# Reading a Helical Binder's Interface, Mutation by Mutation

The target is a DUF1311 domain-containing protein from Boseongicola sp.; the sequence shown may be one domain of it. The binder is a 94-residue helical miniprotein.

Target sequence: MRFLLILALGFLSPFPVKADALLLEDFAVFQGVSDVSKNATGRAEIVACLQGTKTPRSCIGLLVRSCEDDAVACEAREASIWEHYGYDIYLALRRSLGGPDWIDEAHRRIGAEMVARCETASNEAVTSCQLREAAGRALDLRFALVAP

Starting binder sequence: MSSRELKRRRLEAIRKAVKLIKKARKLMKLASPIDRQFLERQADKLEAFVKELEEKADTIDEDELEEIEAQIKAIATFIDILEKHIDKKRRRRR

A model of the two together, with the target as the first chain:
């Protein structure tokens, strides 16, 4: 009973019928992360960086620059945040377009190209590649979503 | 990076953006209403980039140019995938 009530409270919020509500939906779709509070704070900092710049790619590595853990852990955490953020942007983009098959194909193709590039990046730590690529994917999707 | 190389990259970015604008506007004539709105939005962004690149001919720095180049590439990817989708739908009708 208590377990079901907790889960029900987490999913009882209605999804808003409106334009992009990424900040309002961050917690509704956010699941299974080992440090949820750090990821939510980190995502908010990234979003604030993106909203304050004309060069969004300058926000890549934002959390790594202030991270107290080792480089691999810092990069992996920020990469995961970018990946989840990018997925939410993809869902928003898909909703705005009425769910056409081609947007799902675009999302898959960009993801497959990312994996392929990181598999062949022998000069670079895997986590550094994952950070750059996950952020790049999220930013590509974000740019496709935003108005001129 | 040298001023000459930035000028070359800027001109190449303009050329790519103009080509994509033409492609997007051609595809708009064939697209569904929702896909047409998407194409128009991308064409408008590309036109804004061309205007910005022309206005900043001598003042654009490398970071600004790199950001515009990346966004043109992203738009190209979405337009190319949508083009294939539109072509596929047209073949099915014939």
């Amino acid at each position: 009973m208590r377990f079901l009530l907790i889960l029900a409270l987490g999913f009882l919020s209605p999804f808003p019928v409106k334009a992009d509500a990424l900040l309002l939906e961050d917690f509704a779709v956010f699941q299974g992360v080992s440090d949820v509070s750090k990821n939510a704070t980190g995502r908010a900092e990234i979003v604030a960086c993106l909203q304050g710049t004309k060069t969004p790619r300058s926000c890549i590595g934002l959390l790594v620059r202030s991270c107290e853990d080792d480089a691999v852990a810092c990069e992996a955490r920020e990469a995961s945040i970018w990946e989840h953020y990018g997925y939410d942007i993809y869902l928003a983009l898909r909703r705005s377009l009425g769910g056409p098959d081609w947007i799902d194909e675009a999302h898959r193709r960009i993801g497959a190209e990312m994996v392929a590039r990181c598999e062949t990046a022998s000069n670079e730590a895997v986590t550094s590649c994952q950070l750059r690529e996950a952020a790049g994917r999220a930013l590509d999707l974000r740019f496709a979503l935003v108005a001129p | 990076m040298s001023s000459r190389e930035l000028k070359r990259r800027r001109l190449e970015a303009i050329r790519k953006a103009v080509k994509l604008i033409k492609k997007a506007r051609k595809l708009m004539k064939l697209a569904s209403p929702i896909d047409r709105q998407f194409l128009e939005r991308q064409a408008d962004k590309l036109e804004a980039f061309v205007k910005e690149l022309e206005e900043k001919a001598d003042t654009i720095d490398e970071d600004e140019l790199e950001e515009i180049e990346a966004q043109i590439k992203a738009i190209a990817t979405f337009i190319d995938i949508l083009e294939k989708h539109i072509d596929k739908k047209r073949r099915r009708r014939r």

Every structure and outcome here is computed by a prediction model, and no experiment has confirmed any of them.

In the starting model, binder helices 2 and 3 lie against the target. Near one end, the binder's Asp35, Phe38, Ile81, Leu82 and His85 surround the target's Trp102. In the middle, the binder's Phe78 fills a greasy pocket that includes the target's Ala106, Ile110, Leu141 and Ala144. Toward the other end, the binder's Lys45 hydrogen-bonds to the target's backbone at Phe143 and Val146, while the binder's Glu67 forms a salt bridge with the target's Arg57.

Each round mutates the template, the best design so far. A variant becomes the new template only if it is predicted to do better.

## Round 1: Lys84Glu

Q: How does the Lys84Glu variant, changed late in helix 3, compare with the template in predicted affinity for the target?

A: It is predicted to outperform the template, and it becomes the new one. The old Lys84 sits close to the target's Arg109, positive beside positive. Glu84 forms a salt bridge with that arginine instead. Swapping repulsion for attraction is the likely reason.

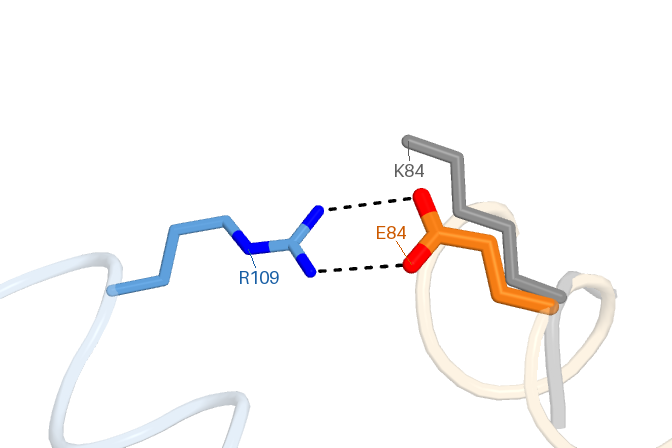
Close-up of Lys84Glu with the target's Arg109; the old side chain is gray, the new one orange and the target blue. The close-ups each come from a single predicted structure, whose polar contacts are dashed; the text goes by what most predictions agree on, which may be fewer bonds.

## Round 2: Ile34Val and Ala74Glu

Q: Does the variant with Ile34Val in helix 2 and Ala74Glu in helix 3 retain, exceed or fall short of the template's predicted binding?

A: It falls far short, so the template stays. Val34 still touches the target's Leu97, as Ile34 does. Glu74, however, sits near the target's Asp140, where small, neutral Ala74 packed without trouble. Repulsion between the two negative charges probably contributes, though the mutations were not separated.

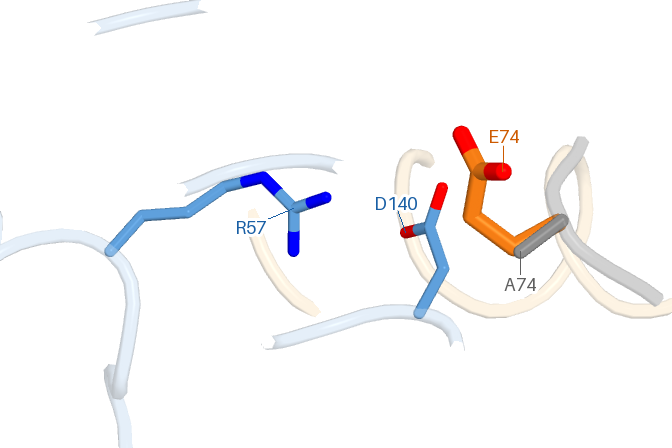
Close-up of Ala74Glu with the target's Arg57 and Asp140.

## Round 3: Phe49Trp, Gln71Ser, Leu82Ala and Glu84Asp

Q: In which direction does predicted binding move when Phe49Trp, Gln71Ser, Leu82Ala and Glu84Asp are combined?

A: Sharply downward, and the template is kept. Trp49 gains contact with the target's Phe143, Ser71 still touches that residue, and Asp84 keeps the salt bridge to the target's Arg109. Ala82 is the visible loss: it hardly reaches the target's Trp102, which Leu82 covers. Too little greasy surface there may be part of the cause, but four mutations share the result.

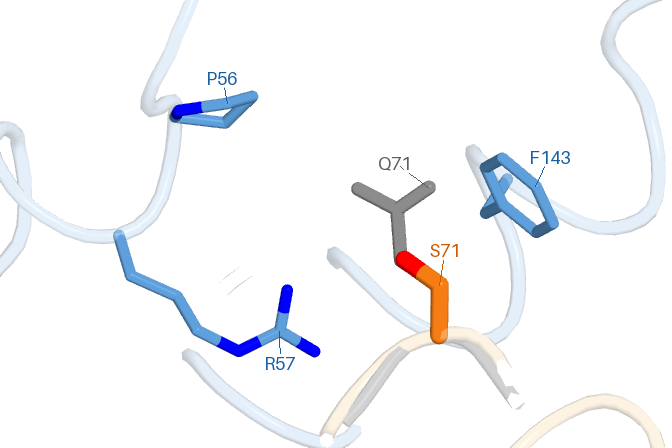
Close-up of Gln71Ser with the target's Pro56, Arg57 and Phe143.

## Round 4: Asp63Glu

Q: How does Asp63Glu, at the start of helix 3, change predicted affinity for the target?

A: It probably leaves it about unchanged, and the template stays. Asp63 only grazes the target's Thr55, whereas the longer Glu63 packs on it and forms a hydrogen bond. That extra contact brings no clear predicted gain, perhaps because it lies at the rim of the interface.

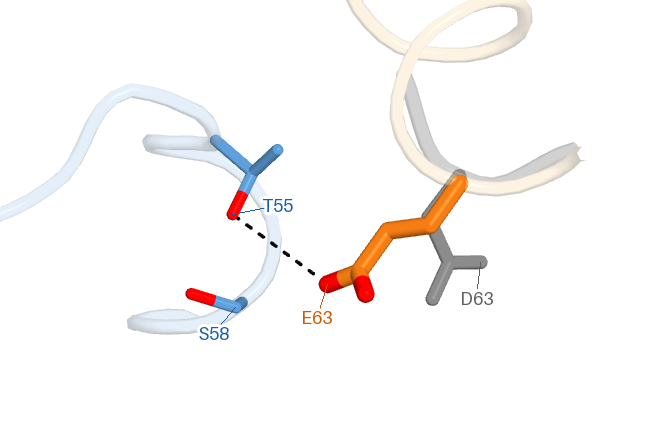
Close-up of Asp63Glu with the target's Thr55 and Ser58.

## Round 5: Gln42Tyr and Asp63Glu

Q: How does the variant joining Gln42Tyr, in helix 2, to Asp63Glu compare with the template in predicted affinity?

A: It falls short, and the template is unchanged. Gln42 hydrogen-bonds to the target's backbone at Ala144; Tyr42 loses that bond and only brushes Ala144 and Trp102. The binder's Lys45 also loses its bond to the backbone of Phe143. Since Asp63Glu alone was about neutral, suspicion falls on Gln42Tyr, whose bulky ring may fit poorly here.

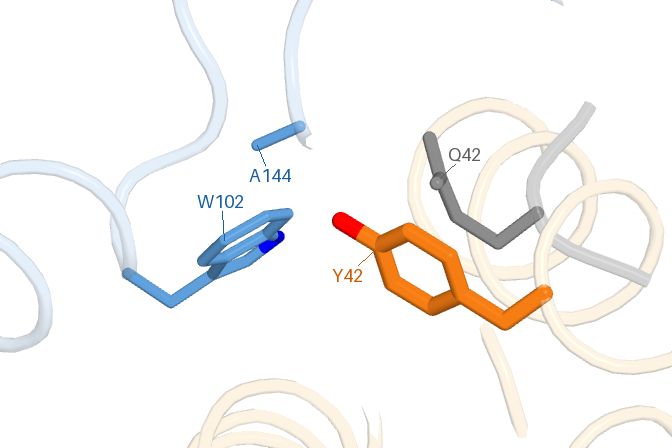
Close-up of Gln42Tyr with the target's Trp102 and Ala144.

## Round 6: Glu67Arg

Q: Does Glu67Arg, in helix 3, retain, exceed or fall short of the template's predicted binding?

A: It falls far short, and the template stays. Glu67 pairs with the target's Arg57 through a salt bridge and a backbone hydrogen bond, and packs on Thr55 and Pro56. Arg67 loses both bonds and keeps only faint contact with Thr55 and Pro56. Placing positive charge opposite Arg57 is the likely fault, and this mutation was tested alone.

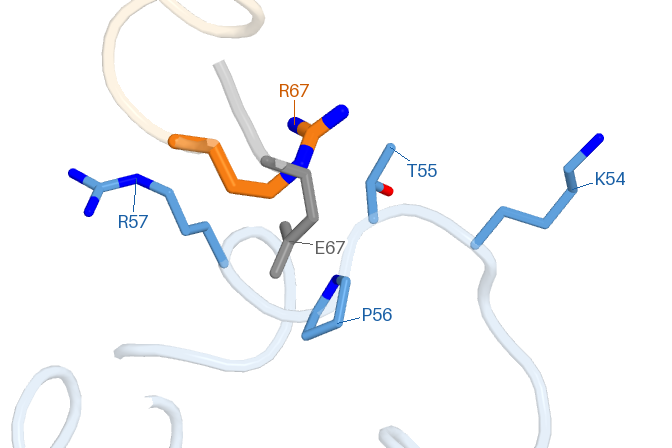
Close-up of Glu67Arg with the target's Lys54, Thr55, Pro56 and Arg57.

## Round 7: Ile34Lys

Q: Which way does predicted binding move with Ile34Lys, early in helix 2?

A: In no clear direction, so the template is kept. Both side chains pack on the target's Leu97. Lysine's long carbon chain can probably cover that leucine much as isoleucine does.

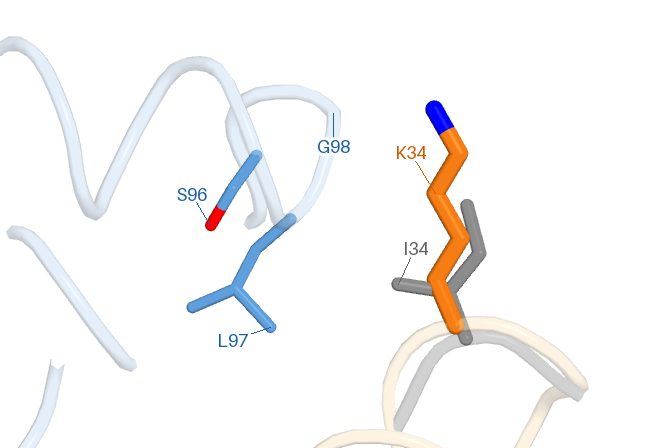
Close-up of Ile34Lys with the target's Ser96, Leu97 and Gly98.

## Round 8: Lys56Phe, Glu67Asp, Ile75Leu and Phe78Arg

Q: How do Lys56Phe, Glu67Asp, Ile75Leu and Phe78Arg together change predicted affinity?

A: They probably lower it greatly, and the template remains. The model finds no trustworthy placement for this variant, so its new contacts cannot be read. In the template, Phe78 fills the greasy pocket and Glu67 holds the target's Arg57. A charged arginine in place of Phe78 would suit that pocket badly, which may explain part of the fall.

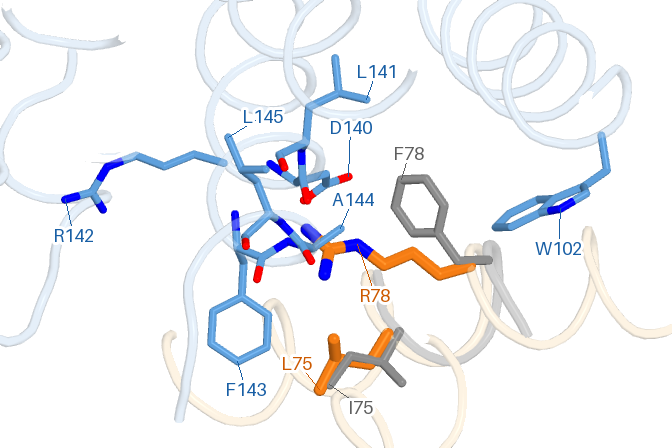
Close-up of Phe78Arg and Ile75Leu, laid onto the earlier design's pose, with the target's Trp102 and residues 140 to 145.

## Round 9: Ile34Lys, Asp35Ile, Asp63Glu and Leu82Val

Q: How does the variant with Ile34Lys, Asp35Ile, Asp63Glu and Leu82Val compare with the template in predicted affinity?

A: It is predicted to outperform the template and replaces it. Ile35 gives up Asp35's hydrogen bond to the target's Trp102 but still packs on the ring, as does Val82. Lys34 stays on Leu97, and Glu63 bonds to Thr55. Ile34Lys and Asp63Glu were each about neutral alone, so Asp35Ile, Leu82Val or the combination may matter more. A greasy residue beside Trp102 is a plausible benefit.

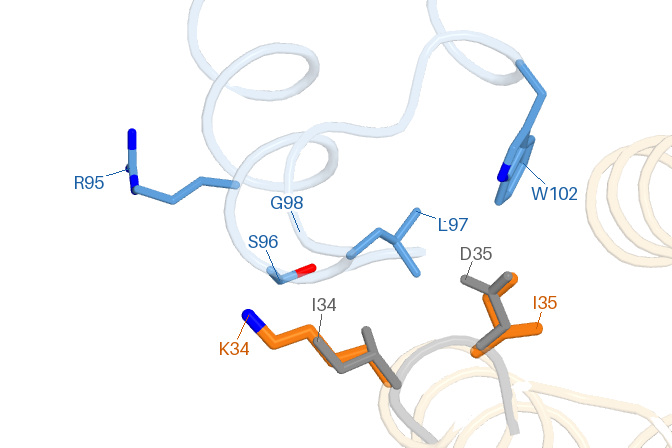
Close-up of Ile34Lys and Asp35Ile with the target's Arg95, Ser96, Leu97, Gly98 and Trp102.

## Round 10: Ser2Arg and Val82Leu

Q: Does the variant with Ser2Arg, in the leading loop, and Val82Leu, in helix 3, retain, exceed or fall short of the template's predicted binding?

A: It falls far short, and the template stays. Residue 2 has no steady target contact before or after, and Leu82 still packs on the target's Trp102. Nearby, the binder's Phe38 and Phe78 both lose contact with the target's Leu93 and shift toward Trp102. These rearrangements do not clearly explain so large a drop.

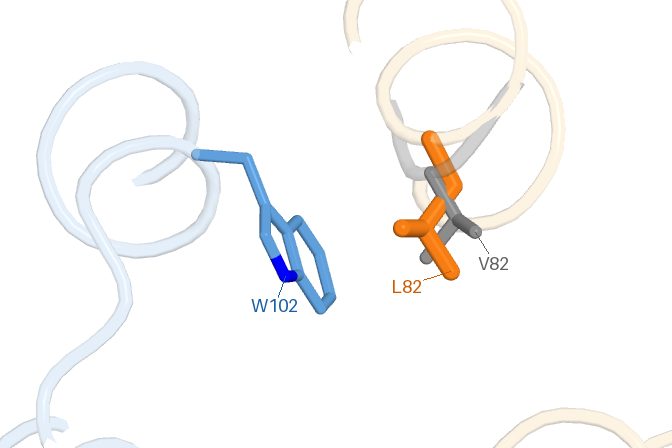
Close-up of Val82Leu with the target's Trp102.

## Round 11: Glu63Ala and Ile81Thr

Q: In which direction does predicted binding go when Glu63Ala and Ile81Thr, both in helix 3, are combined?

A: Steeply downward, leaving the template in place. Ala63 loses the hydrogen bond to the target's Thr55 and barely reaches it. Thr81 still touches Trp102 and Ala106, but it offers less greasy surface than Ile81, a possible weakness. The shares of the two mutations are unknown.

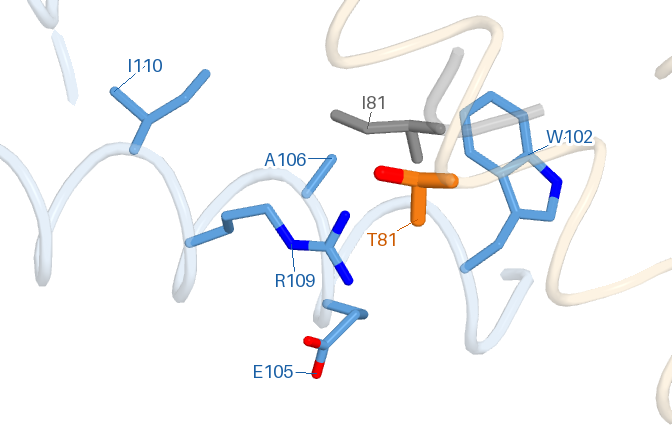
Close-up of Ile81Thr with the target's Trp102, Glu105, Ala106, Arg109 and Ile110.

## Round 12: Phe49Lys and Glu64Tyr

Q: How do Phe49Lys, late in helix 2, and Glu64Tyr, early in helix 3, change predicted affinity?

A: They probably raise it, and this variant becomes the template. Phe49 had no steady contact, while Lys49 packs on the target's Phe143. Glu64 only grazed Thr55; Tyr64 packs on both Lys54 and Thr55. The larger aromatic side chain probably covers more of this edge, but the two mutations were not tested apart.

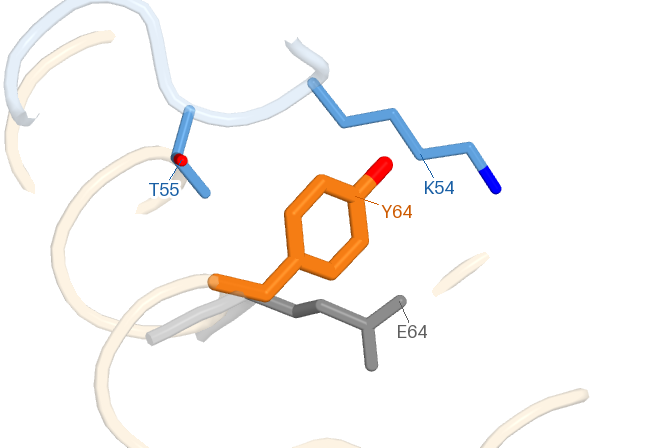
Close-up of Glu64Tyr with the target's Lys54 and Thr55.

## Round 13: Lys34Ile, Tyr64Glu, Gln71Arg and Val82Leu

Q: How does the variant with Lys34Ile, Tyr64Glu, Gln71Arg and Val82Leu compare with the template in predicted affinity?

A: It falls far short, and the template stands. Arg71 gains a salt bridge with the target's Asp140 and still packs on Phe143. Yet Glu64 barely touches Thr55, and the binder's Glu67 loses its salt bridge with Arg57. Those losses may outweigh the new charge pair; no single mutation can be blamed.

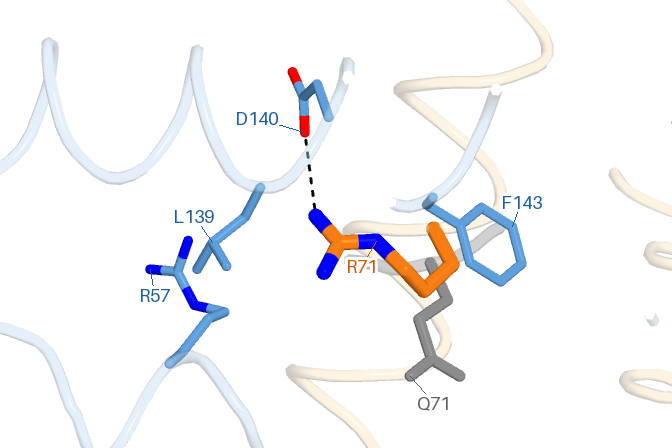
Close-up of Gln71Arg with the target's Arg57, Leu139, Asp140 and Phe143.

## Round 14: Phe38Tyr, Tyr64Trp, Gln71Leu and Phe78Tyr

Q: Does the variant with Phe38Tyr, Tyr64Trp, Gln71Leu and Phe78Tyr retain, exceed or fall short of the template's predicted binding?

A: It falls short, so the template is kept. Tyr38 and Leu71 hold their predecessors' contacts, and Tyr78 even gains a hydrogen bond to the target's His107. But Trp64 has no steady contact, and the binder's Arg41 and Asp44 come off Pro148. Lost packing at these edges may cost more than the new bond returns.

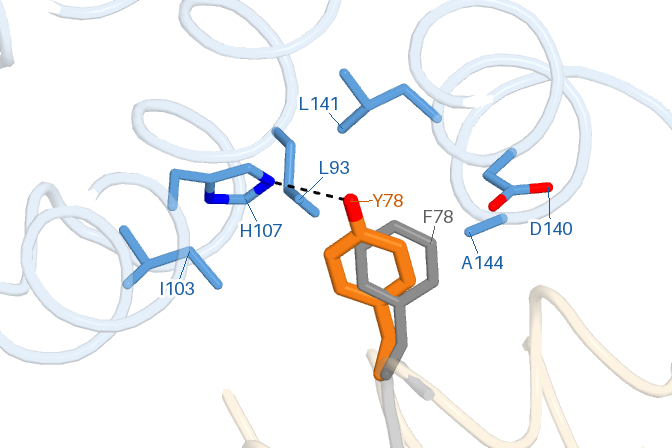
Close-up of Phe78Tyr with the target's Leu93, Ile103, His107, Asp140, Leu141 and Ala144.

## Round 15: Ile75Ser and His85Gln

Q: Which way does predicted binding move with Ile75Ser and His85Gln, both in helix 3?

A: Downward, and the template stays. Ser75 barely meets the target's Phe143, which Ile75 packs against. Gln85 still lies on Trp102 but loses His85's hydrogen bond to it. Small, polar serine is probably a poor partner for a phenylalanine, though either mutation could be responsible.

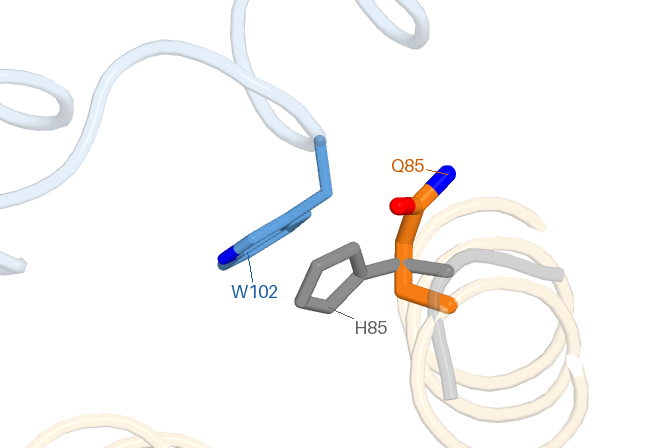
Close-up of His85Gln with the target's Trp102.

## Round 16: Phe38Asn, Asp44His, Glu67Tyr and Glu84Asp

Q: How do Phe38Asn, Asp44His, Glu67Tyr and Glu84Asp together change predicted affinity?

A: They probably lower it greatly, and the template holds. Asn38 loses the target's Leu93, His44 loses Pro148, and Asp84 loses the salt bridge to Arg109. Tyr67 packs on Lys54, Pro56 and Phe143 but has no charge to pair with Arg57. Losing two salt bridges at once is a likely contributor.

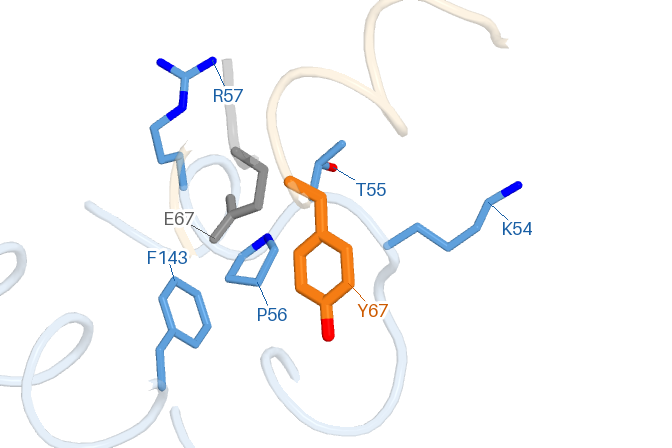
Close-up of Glu67Tyr with the target's Lys54, Thr55, Pro56, Arg57 and Phe143.

## Round 17: Asp44Asn and Glu67Lys

Q: How does the variant with Asp44Asn, in helix 2, and Glu67Lys, in helix 3, compare with the template in predicted affinity?

A: It falls far short, and the template remains. Asn44 still packs on the target's Pro148. Lys67 bonds to the backbone of Lys54 and touches Thr55, but loses Arg57 entirely. As with Glu67Arg, a positive charge facing Arg57 is the likely problem.

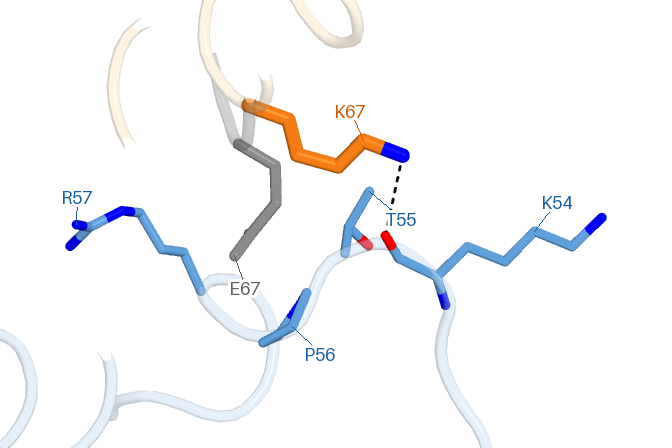
Close-up of Glu67Lys with the target's Lys54, Thr55, Pro56 and Arg57.

## The final design

The best design overall is the variant from round 12, predicted to be far better than the start. It carries Ile34Lys, Asp35Ile, Phe49Lys, Asp63Glu, Glu64Tyr, Leu82Val and Lys84Glu.

Final binder sequence: MSSRELKRRRLEAIRKAVKLIKKARKLMKLASPKIRQFLERQADKLEAKVKELEEKADTIDEEYLEEIEAQIKAIATFIDIVEEHIDKKRRRRR

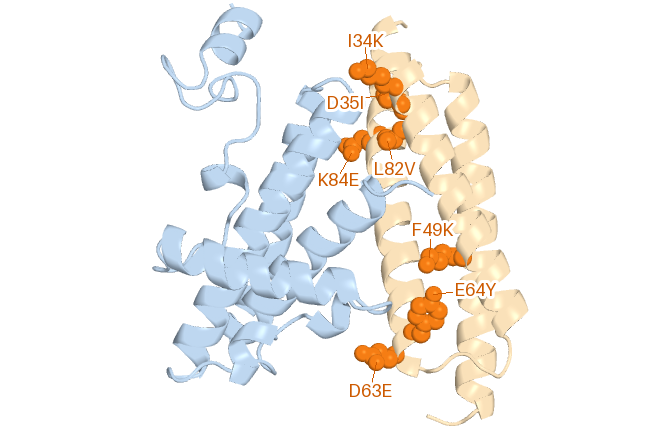
The whole final complex, with the target pale blue, the binder pale orange and the side chains that differ from the start as orange spheres.

## What this target wants from a binder

The predictions favor negative charge opposite the target's two arginines. Glu67 faces Arg57, and every replacement tried there accompanies a large predicted loss, including arginine on its own. Glu84 faces Arg109, where exchanging lysine for glutamate helps by itself. Aspartate at 84 appears only in losing combinations and keeps the salt bridge in just one.

Around Trp102, the predictions favor greasy side chains at 35, 81 and 82, with His85 adding a hydrogen bond. The evidence for Ile35 and Val82 comes from combinations. Phe78 suits the central pocket; arginine and tyrosine there appear only in weaker combinations.

Near Phe143, Ile75 and Gln71 supply packing, and no replacement at either position appears in a winning variant. Lys45, never mutated, and Gln42 hold the target's backbone by hydrogen bonds, so a bulky tyrosine at 42 looks unwise. At the Lys54 and Thr55 edge, Tyr64 looks useful, though its benefit was never isolated. Position 34 is tolerant: isoleucine and lysine perform about alike.

What to avoid is positive charge facing Arg57 or Arg109, probably negative charge beside Asp140, and small or polar substitutes where the binder must cover Trp102 or Phe143.